User: The target is a PilZ domain-containing protein from Sphingobium.

Target sequence: MTQEAPRIAPDMPRQRRETARDLVDFPTSIERGDTRLDVRLIDVSARGFHARCSDARFVRGEAVSVWLPQCGLVQARVMWGLRGCFGAQFMVPIDARTYPDILATLRGPAPANKAQGALPD

Starting minibinder sequence: HQEEEEEEERRQELRDQILDLIEEVSDRLDDFEERIEKGGLSKKEKRRMRREIEKLIKQAEKILKQLEFDKYIVELVKEAREVSDEIFEKYLSR

Structure prediction before any mutation:
Amino acid sequence: MTQEAPRIAPDMPRQRRETARDLVDFPTSIERGDTRLDVRLIDVSARGFHARCSDARFVRGEAVSVWLPQCGLVQARVMWGLRGCFGAQFMVPIDARTYPDILATLRGPAPANKAQGALPD
Amino acid sequence: HQEEEEEEERRQELRDQILDLIEEVSDRLDDFEERIEKGGLSKKEKRRMRREIEKLIKQAEKILKQLEFDKYIVELVKEAREVSDEIFEKYLSR
């Protein structure tokens, strides 16, 4: 019987430089036309992101704008969508010098506001 | 120390492979539904497309068994299986 799983690693592209995906868990919103939808970012890179959204269906090729800290609304194109999840690519990759600051904010705000600084358990 | 870094690199690499597999599953499901709307798929073609998508999902599920992954990637693979099963049950069973 032919084994299918071992072929993945040698046949798949491996990209670990400035395009590696970073895990996050960040609630934010996207805009699609006149509609604003709540999403939760699950990973990001300088080139794009993956997110959960239970309220909408996304179709490959759709234009959306995602709110990112420091950037505001950033234009992206949907690359794939399944029920509850989608992946998108930024229309313009995030500048490599700016990306680390954005990532740091997505993973937990720098302590810029002590009134909001109650730590999670 | 070196072993922890190697395992984390492998986990990230395998996670990226899962994401690539899921994107391919999504593309093929979109193509399937598009062709169903055009009325151009025989029962043999529907079964072939299901088998090809099933292989991709099984590959993702097998990767999930190799290491522990974040809950979101685990849920994504589960959703891909559920969506695929629902689509093919709808168009192949009746």
């Amino acid at each position: 019987m032919t084994q299918e799983a071992p072929r993945i690693a040698p046949d798949m592209p491996r990209q670990r430089r400035e395009t590696a995906r970073d895990l996050v868990d960040f609630p934010t919103s996207i805009e699609r036309g006149d509609t604003r939808l709540d999403v939760r970012l699950i990973d990001v890179s300088a080139r794009g992101f993956h997110a959960r959204c239970s309220d909408a269906r996304f179709v490959r090729g759709e234009a959306v704008s995602v709110w990112l800290p420091q950037c505001g609304l950033v234009q992206a194109r949907v690359m794939w969508g399944l029920r509850g999840c989608f992946g998108a690519q930024f229309m313009v990759p995030i500048d490599a010098r700016t990306y680390p600051d954005i990532l740091a904010t997505l993973r937990g705000p720098a302590p810029a506001n002590k009134a909001q600084g109650a730590l999670p358990d | 120390h070196q072993e922890e870094e190697e395992e984390e690199e492998r986990r990230q690499e395998l996670r990226d492979q899962i994401l690539d597999l899921i994107e391919e599953v999504s593309d093929r499901l979109d193509d399937f539904e598009e062709r169903i709307e055009k009325g151009g798929l025989s029962k043999k073609e529907k079964r072939r497309m299901r088998r090809e998508i099933e292989k991709l999902i099984k590959q993702a599920e097998k990767i999930l068994k190799q290491l522990e992954f974040d809950k979101y990637i685990v849920e994504l693979v589960k959703e891909a299986r559920e969506v695929s099963d629902e689509i093919f049950e709808k168009y192949l069973s009746r």

Expert: Every verdict on binding, like every structure, comes from computed predictions rather than measurements.

User: Is the binder mutant with Leu19Asp, Asp27Gly and Gln59Arg bad news for binding?

Expert: Yes, predicted binding is weaker, so the starting design remains the running best. On the binder's first helix, Leu19 lies against target Arg21 and His50. Aspartate adds a salt bridge to the former and a hydrogen bond to the latter. However, Gly27 gives up a salt bridge to target Arg60, and Arg59, on the second helix, loses a hydrogen bond to the backbone of target Glu4. These losses may outweigh the gains.

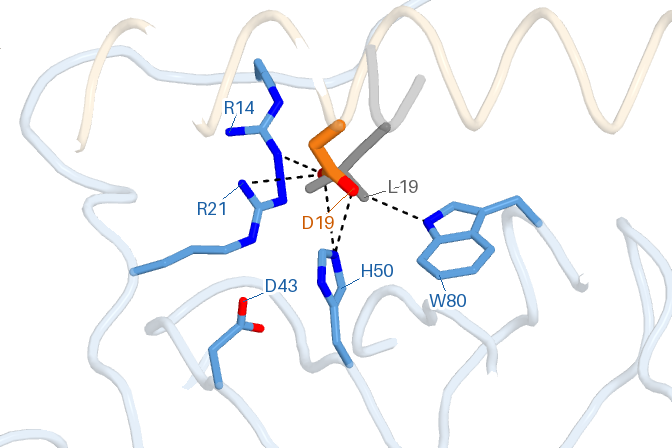
Leu19Asp near target Arg21 and His50, with the old side chain gray, the new one orange and target residues blue. Only one of the repeated predictions is pictured each time, with dashes for its possible hydrogen bonds; only those that persist from model to model count as bonds in the text.

User: Say whether Glu23Leu, Lys55His and Gln59Arg together hurt or help.

Expert: They hurt predicted binding badly. On the first helix, Leu23 touches target Trp80 just as glutamate does, but the binder shifts and position 59 again loses its hydrogen bond. Position 55, on the second helix, has no lasting contact either way. The contacts do not single out a cause.

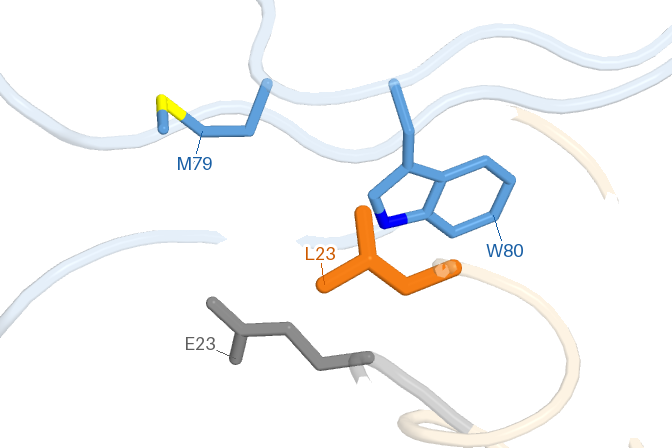
Glu23Leu beside target Met79 and Trp80.

User: How would Arg15Trp and Lys55Tyr change the interaction with the target?

Expert: They are predicted to weaken it greatly. Arg15, on the binder's first helix, rests on target Leu23 and forms a salt bridge with target Asp43. Tryptophan is bulky and cannot supply that positive charge, a plausible cause, though the mutant cannot be placed reliably enough to read its contacts.

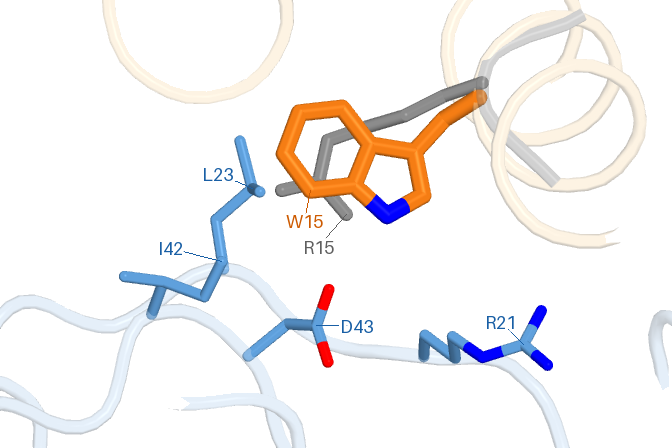
Arg15Trp overlaid on the running best's pose, near target Leu23 and Asp43.

User: Is combining Glu13Tyr, Arg15Ala and Glu82Leu bad news?

Expert: Yes, very bad news for modelled binding, and no dependable bound arrangement emerges. The binder's Glu13 has no regular partner, but Arg15 pairs with target Asp43, and Glu82, on the third helix, pairs with target Arg83. Replacing both with nonpolar side chains removes the charges those salt bridges need.

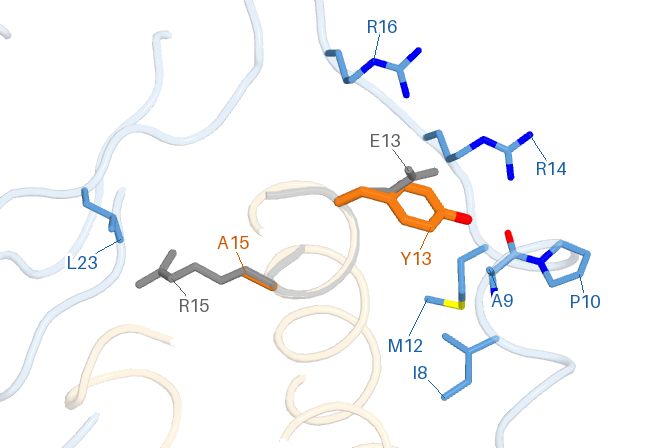
Arg15Ala and Glu13Tyr overlaid on the running best's pose, with target Ala9, Met12 and Leu23.

User: Do Lys55Arg and Asp70Phe help or hurt?

Expert: They hurt severely in the prediction. Asp70 sits in the loop before the binder's third helix and touches target Leu23, while Lys55 has no steady partner. Phenylalanine might seem a good match for leucine, but the loop may need a small polar residue. With the mutant's placement uncertain, that remains a guess.

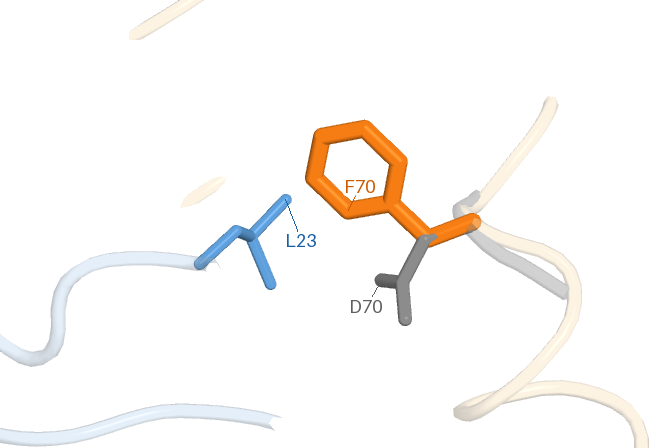
Asp70Phe overlaid on the running best's pose, beside target Leu23.

User: What would Arg15Ala with Asp20Ala do to the interaction?

Expert: It would be expected to weaken it sharply, leaving no trustworthy pose. The binder's Asp20 only grazes target Met12 and Arg21, so the likelier cause is losing Arg15, whose long, charged side chain reaches target Asp43.

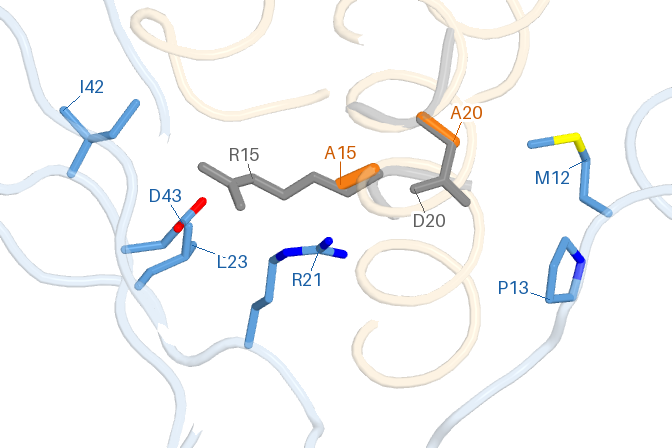
Arg15Ala and Asp20Ala overlaid on the running best's pose, with target Met12, Arg21 and Asp43.

User: Are Gln59Leu and Ala80Met bad news for the binder?

Expert: Yes, computed binding is far poorer. Leucine's side chain cannot make Gln59's hydrogen bond to target Glu4. On the binder's third helix, Ala80 just brushes target Leu82, and methionine may crowd that spot. Either could matter, and the bound geometry is too uncertain to decide.

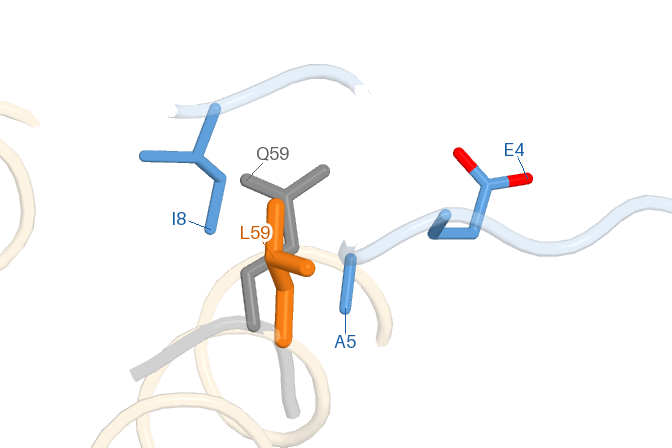
Gln59Leu overlaid on the running best's pose, near target Glu4, Ala5 and Ile8.

User: Say whether Arg15Val, Tyr72Trp and Ala80Phe hurt or help.

Expert: They hurt predicted binding heavily, with no clear docking position. Tyr72, on the third helix, hydrogen-bonds to target Asp25 and lies against target Arg40, Ile42 and Arg52. Larger side chains at 72 and 80 may fit poorly, but losing Arg15's charge could also account for the drop.

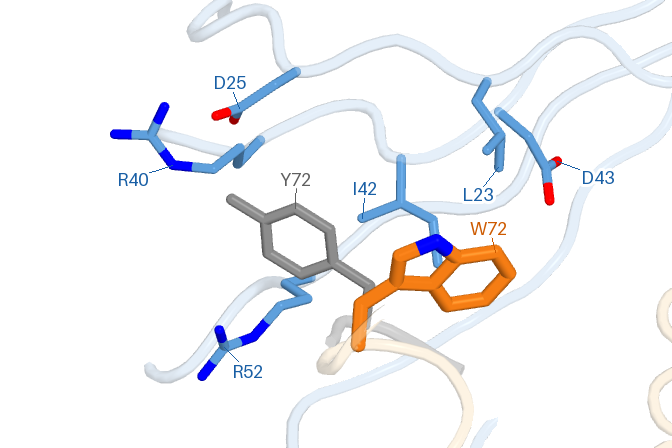
Tyr72Trp overlaid on the running best's pose, among target Asp25, Arg40, Ile42 and Arg52.

User: How would Tyr72Phe and Leu76Val change the interaction?

Expert: They are predicted to strengthen it, and this mutant becomes the running best. Lacking the hydroxyl, Phe72 gives up target Asp25 and Arg40, keeps Ile42 and Arg52, and gains His50 and Cys85. One helical turn along, Val76 retains leucine's contacts with target Trp80 and Cys85. The smaller pair may settle more snugly against the target's strands, though neither substitution can be credited alone. The binder's Arg15 loses some packing but keeps its salt bridge.

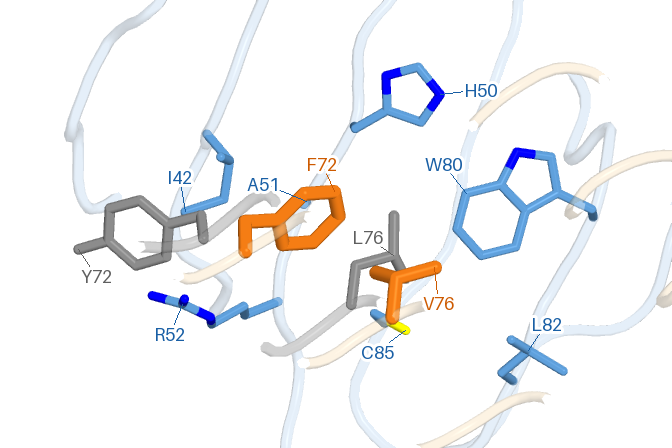
Tyr72Phe and Leu76Val with target Ile42, His50, Arg52, Trp80 and Cys85.

User: On that background, are Arg15Leu, Asp27Glu and Phe72Tyr bad news?

Expert: Yes, predicted binding falls steeply and the pose is unresolved. Glu27 preserves the charge that pairs with target Arg60, but Leu15 cannot form a salt bridge with target Asp43. Tyr72 also returns a hydroxyl to a ring now lodged by target His50 and Cys85, where it may fit less well.

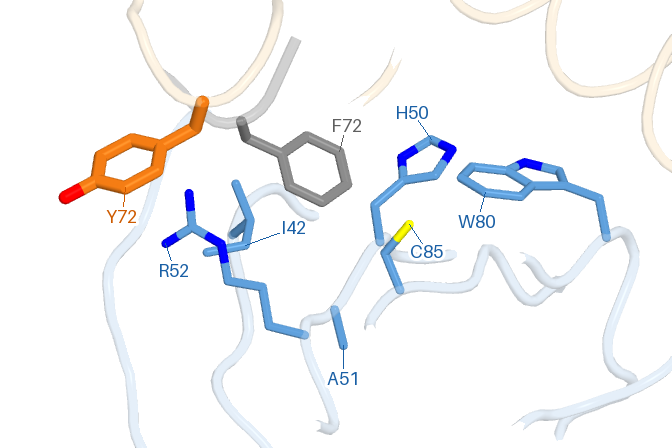
Phe72Tyr overlaid on the running best's pose, near target Ile42, His50, Arg52 and Cys85.

User: Do Asp30Gln and Glu45Gln hurt or help?

Expert: Neither, as predicted binding is about the same, and they are not carried forward. Position 30, on the first helix, only skims target Arg60 with either side chain, and position 45, on the second, makes no sustained contact. These two charges appear to matter little.

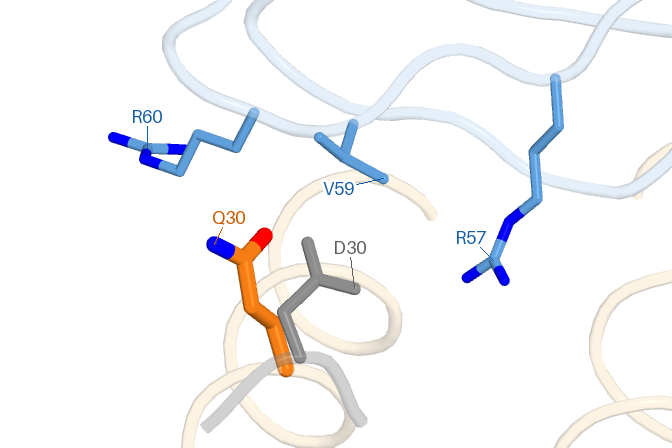
Asp30Gln near target Arg57, Val59 and Arg60.

User: How would Arg15Lys and Glu79Arg affect the interaction?

Expert: They would weaken it greatly, according to the prediction. Glu79, on the third helix, forms a salt bridge with target Arg83. Arginine there touches target Leu82 but brings positive charge close to target Arg52 and Arg83, which probably repel it. Lys15, although still positive, loses target Asp43, and the binder's Asp16 and Leu19 both let go of target Arg21.

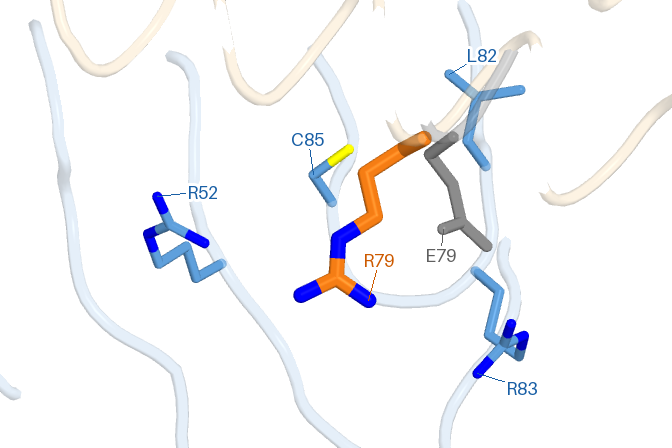
Glu79Arg among target Arg52, Leu82 and Arg83.

User: Is Gln17Met with Glu23Tyr bad news?

Expert: Yes, modelled binding is much weaker. Position 17, on the first helix, has no stable contact in the running best or the mutant. Tyr23 keeps target Trp80, adds contact with target Met79 and Arg60, and hydrogen-bonds to that arginine. These richer contacts do not explain the decline, though the lost negative charge may matter.

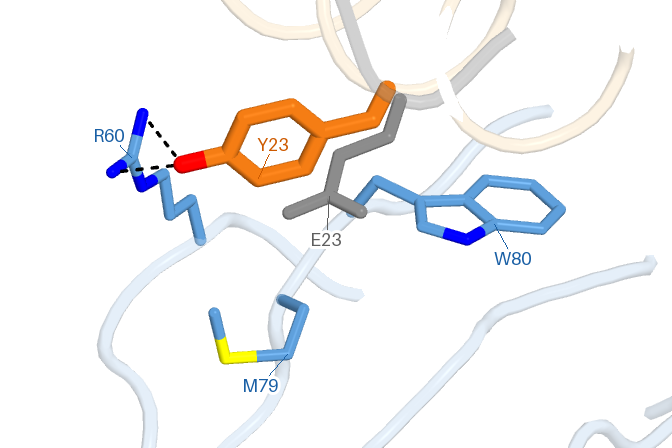
Glu23Tyr with target Arg60, Met79 and Trp80.

User: Say whether Gly40Glu, Met49Tyr and Glu79Ile hurt or help.

Expert: They help predicted binding, and all three enter the running best. Ile79 trades the salt bridge with target Arg83 for nonpolar contact with target Leu82. The binder shifts, bringing its Ser26 against that leucine too. Covering this greasy side chain may be the benefit, while the binder's Glu82 and Glu86 still pair with target Arg83. Glu40, in a loop, and Tyr49, on the second helix, make no persistent target contact but could contribute indirectly.

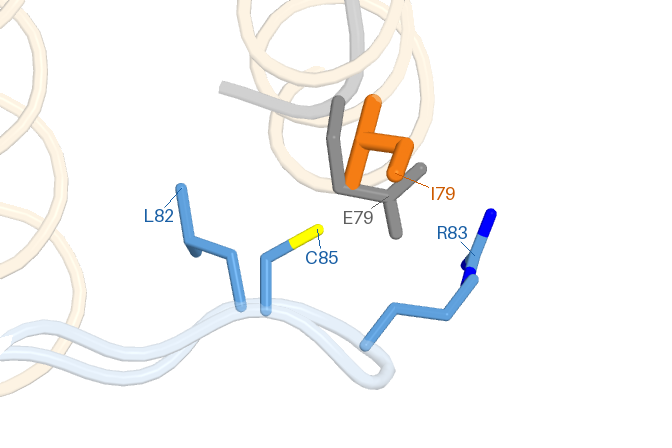
Glu79Ile beside target Leu82, Arg83 and Cys85.

User: How would Glu23Ile, Glu45Gln and Arg48Lys change the interaction?

Expert: They are expected to weaken it drastically. In the new running best, Glu23 forms a salt bridge with target Arg60 as well as touching target Trp80, and isoleucine keeps only the latter contact. The binder moves, and its Ser26 leaves target Leu82. Positions 45 and 48 have no steady target partners, so the lost salt bridge is the main suspect.

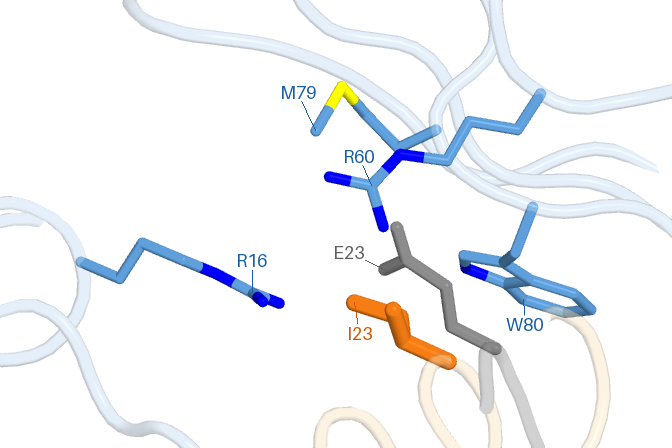
Glu23Ile near target Arg60, Met79 and Trp80.

User: Are Leu19Ile and Arg48Lys bad news for binding?

Expert: Yes, predicted binding is weaker. Ile19 keeps target His50 but loses target Arg21, while position 48 still has no partner. As the pose changes, the binder's Glu23 loses its bridge to target Arg60 and Ser26 parts from target Leu82. Isoleucine branches closer to the backbone than leucine, which may alter how the first helix seats.

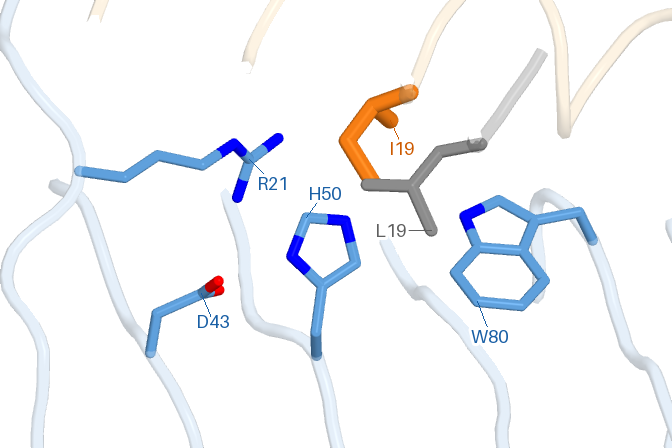
Leu19Ile with target Arg21, Asp43, His50 and Trp80.

User: Do Ser26Ala, Glu75Gln and Ala80Gly help or hurt?

Expert: They hurt computed binding a great deal, leaving the binder's placement in doubt. Ser26 contacts target Leu82, which Ala80 lightly brushes, so trimming both may uncover it. Neutral Gln75 cannot keep glutamate's salt bridge with target Arg52, and glycine may loosen the third helix. These effects cannot be separated here.

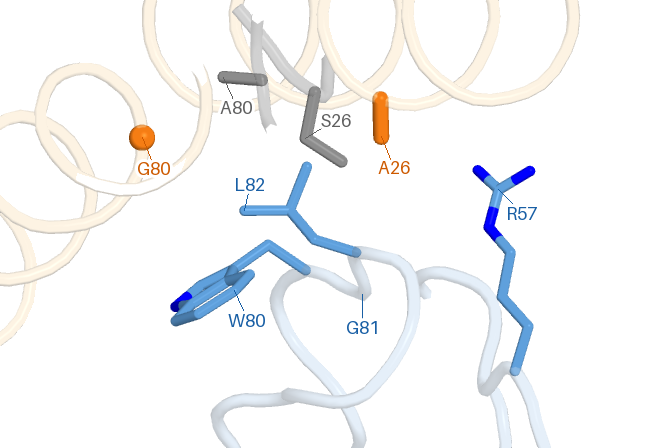
Ser26Ala and Ala80Gly near target Trp80, Gly81 and Leu82.

User: What would Leu19Met, Lys62Gly and Val76Leu do to the interaction?

Expert: They are predicted to weaken it severely. Met19 holds target His50 but loses target Arg21. Leu76 touches target Trp80 and Cys85 as valine does, yet the binder repositions and its Ile79 comes off target Leu82. Extra bulk at 76 could be responsible, as could the change at 19 or a helix-weakening glycine at 62, which has no regular target contact.

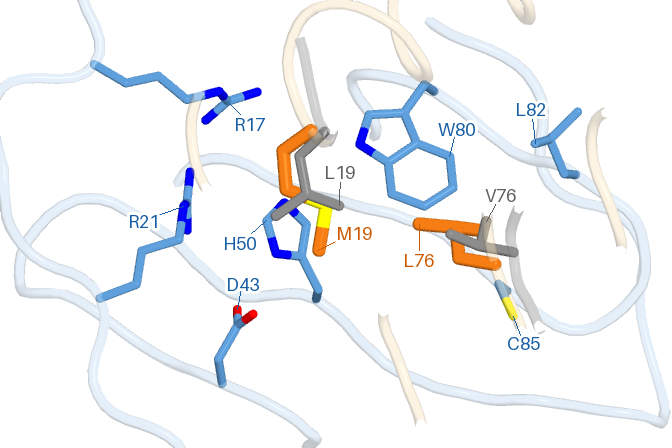
Leu19Met and Val76Leu with target Arg21, His50, Trp80 and Cys85.

User: Which design is best overall?

Expert: The one carrying Gly40Glu, Met49Tyr, Tyr72Phe, Leu76Val and Glu79Ile. Its predicted binding is far better than the starting design's, and its interface is modelled with confidence.

Final sequence: HQEEEEEEERRQELRDQILDLIEEVSDRLDDFEERIEKGELSKKEKRRYRREIEKLIKQAEKILKQLEFDKFIVEVVKIAREVSDEIFEKYLSR

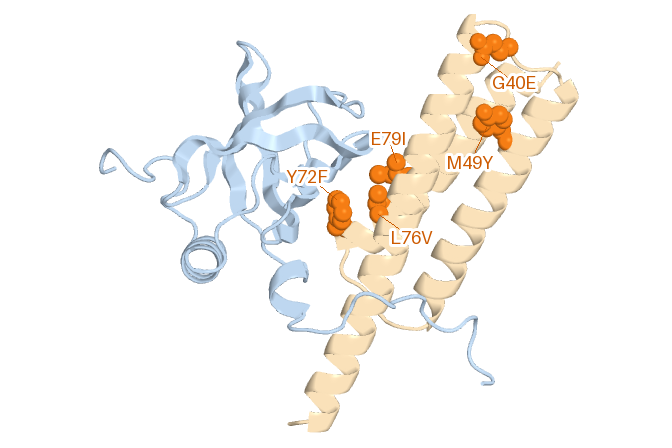
The whole final complex, with the target pale blue, the binder pale orange and side chains that differ from the start as orange spheres.

User: What does this target want from a binder?

Expert: The predictions favor a closely fitted nonpolar center on the binder's first and third helices. Phe72 meets target Ile42, His50, Arg52 and Cys85, while Ile22 and Val76 share target Trp80. Ile79 and the small Ser26 cover target Leu82, and Leu19 spans target Arg21 and His50.

Around that center, they favor acidic side chains facing the target's arginines: binder Asp16 with Arg21, Glu23 with Arg60, Glu75 with Arg52, and Glu82 and Glu86 with Arg83. The binder's Arg15 supplies the positive partner for target Asp43, and its loop residue Asp70 rests against target Leu23.

The predictions argue against replacing binder Arg15, Leu19 or Glu23, putting positive charge at 79, or adding bulk at 70 or 80. Because every mutant combines substitutions, each of these single-position preferences is an inference.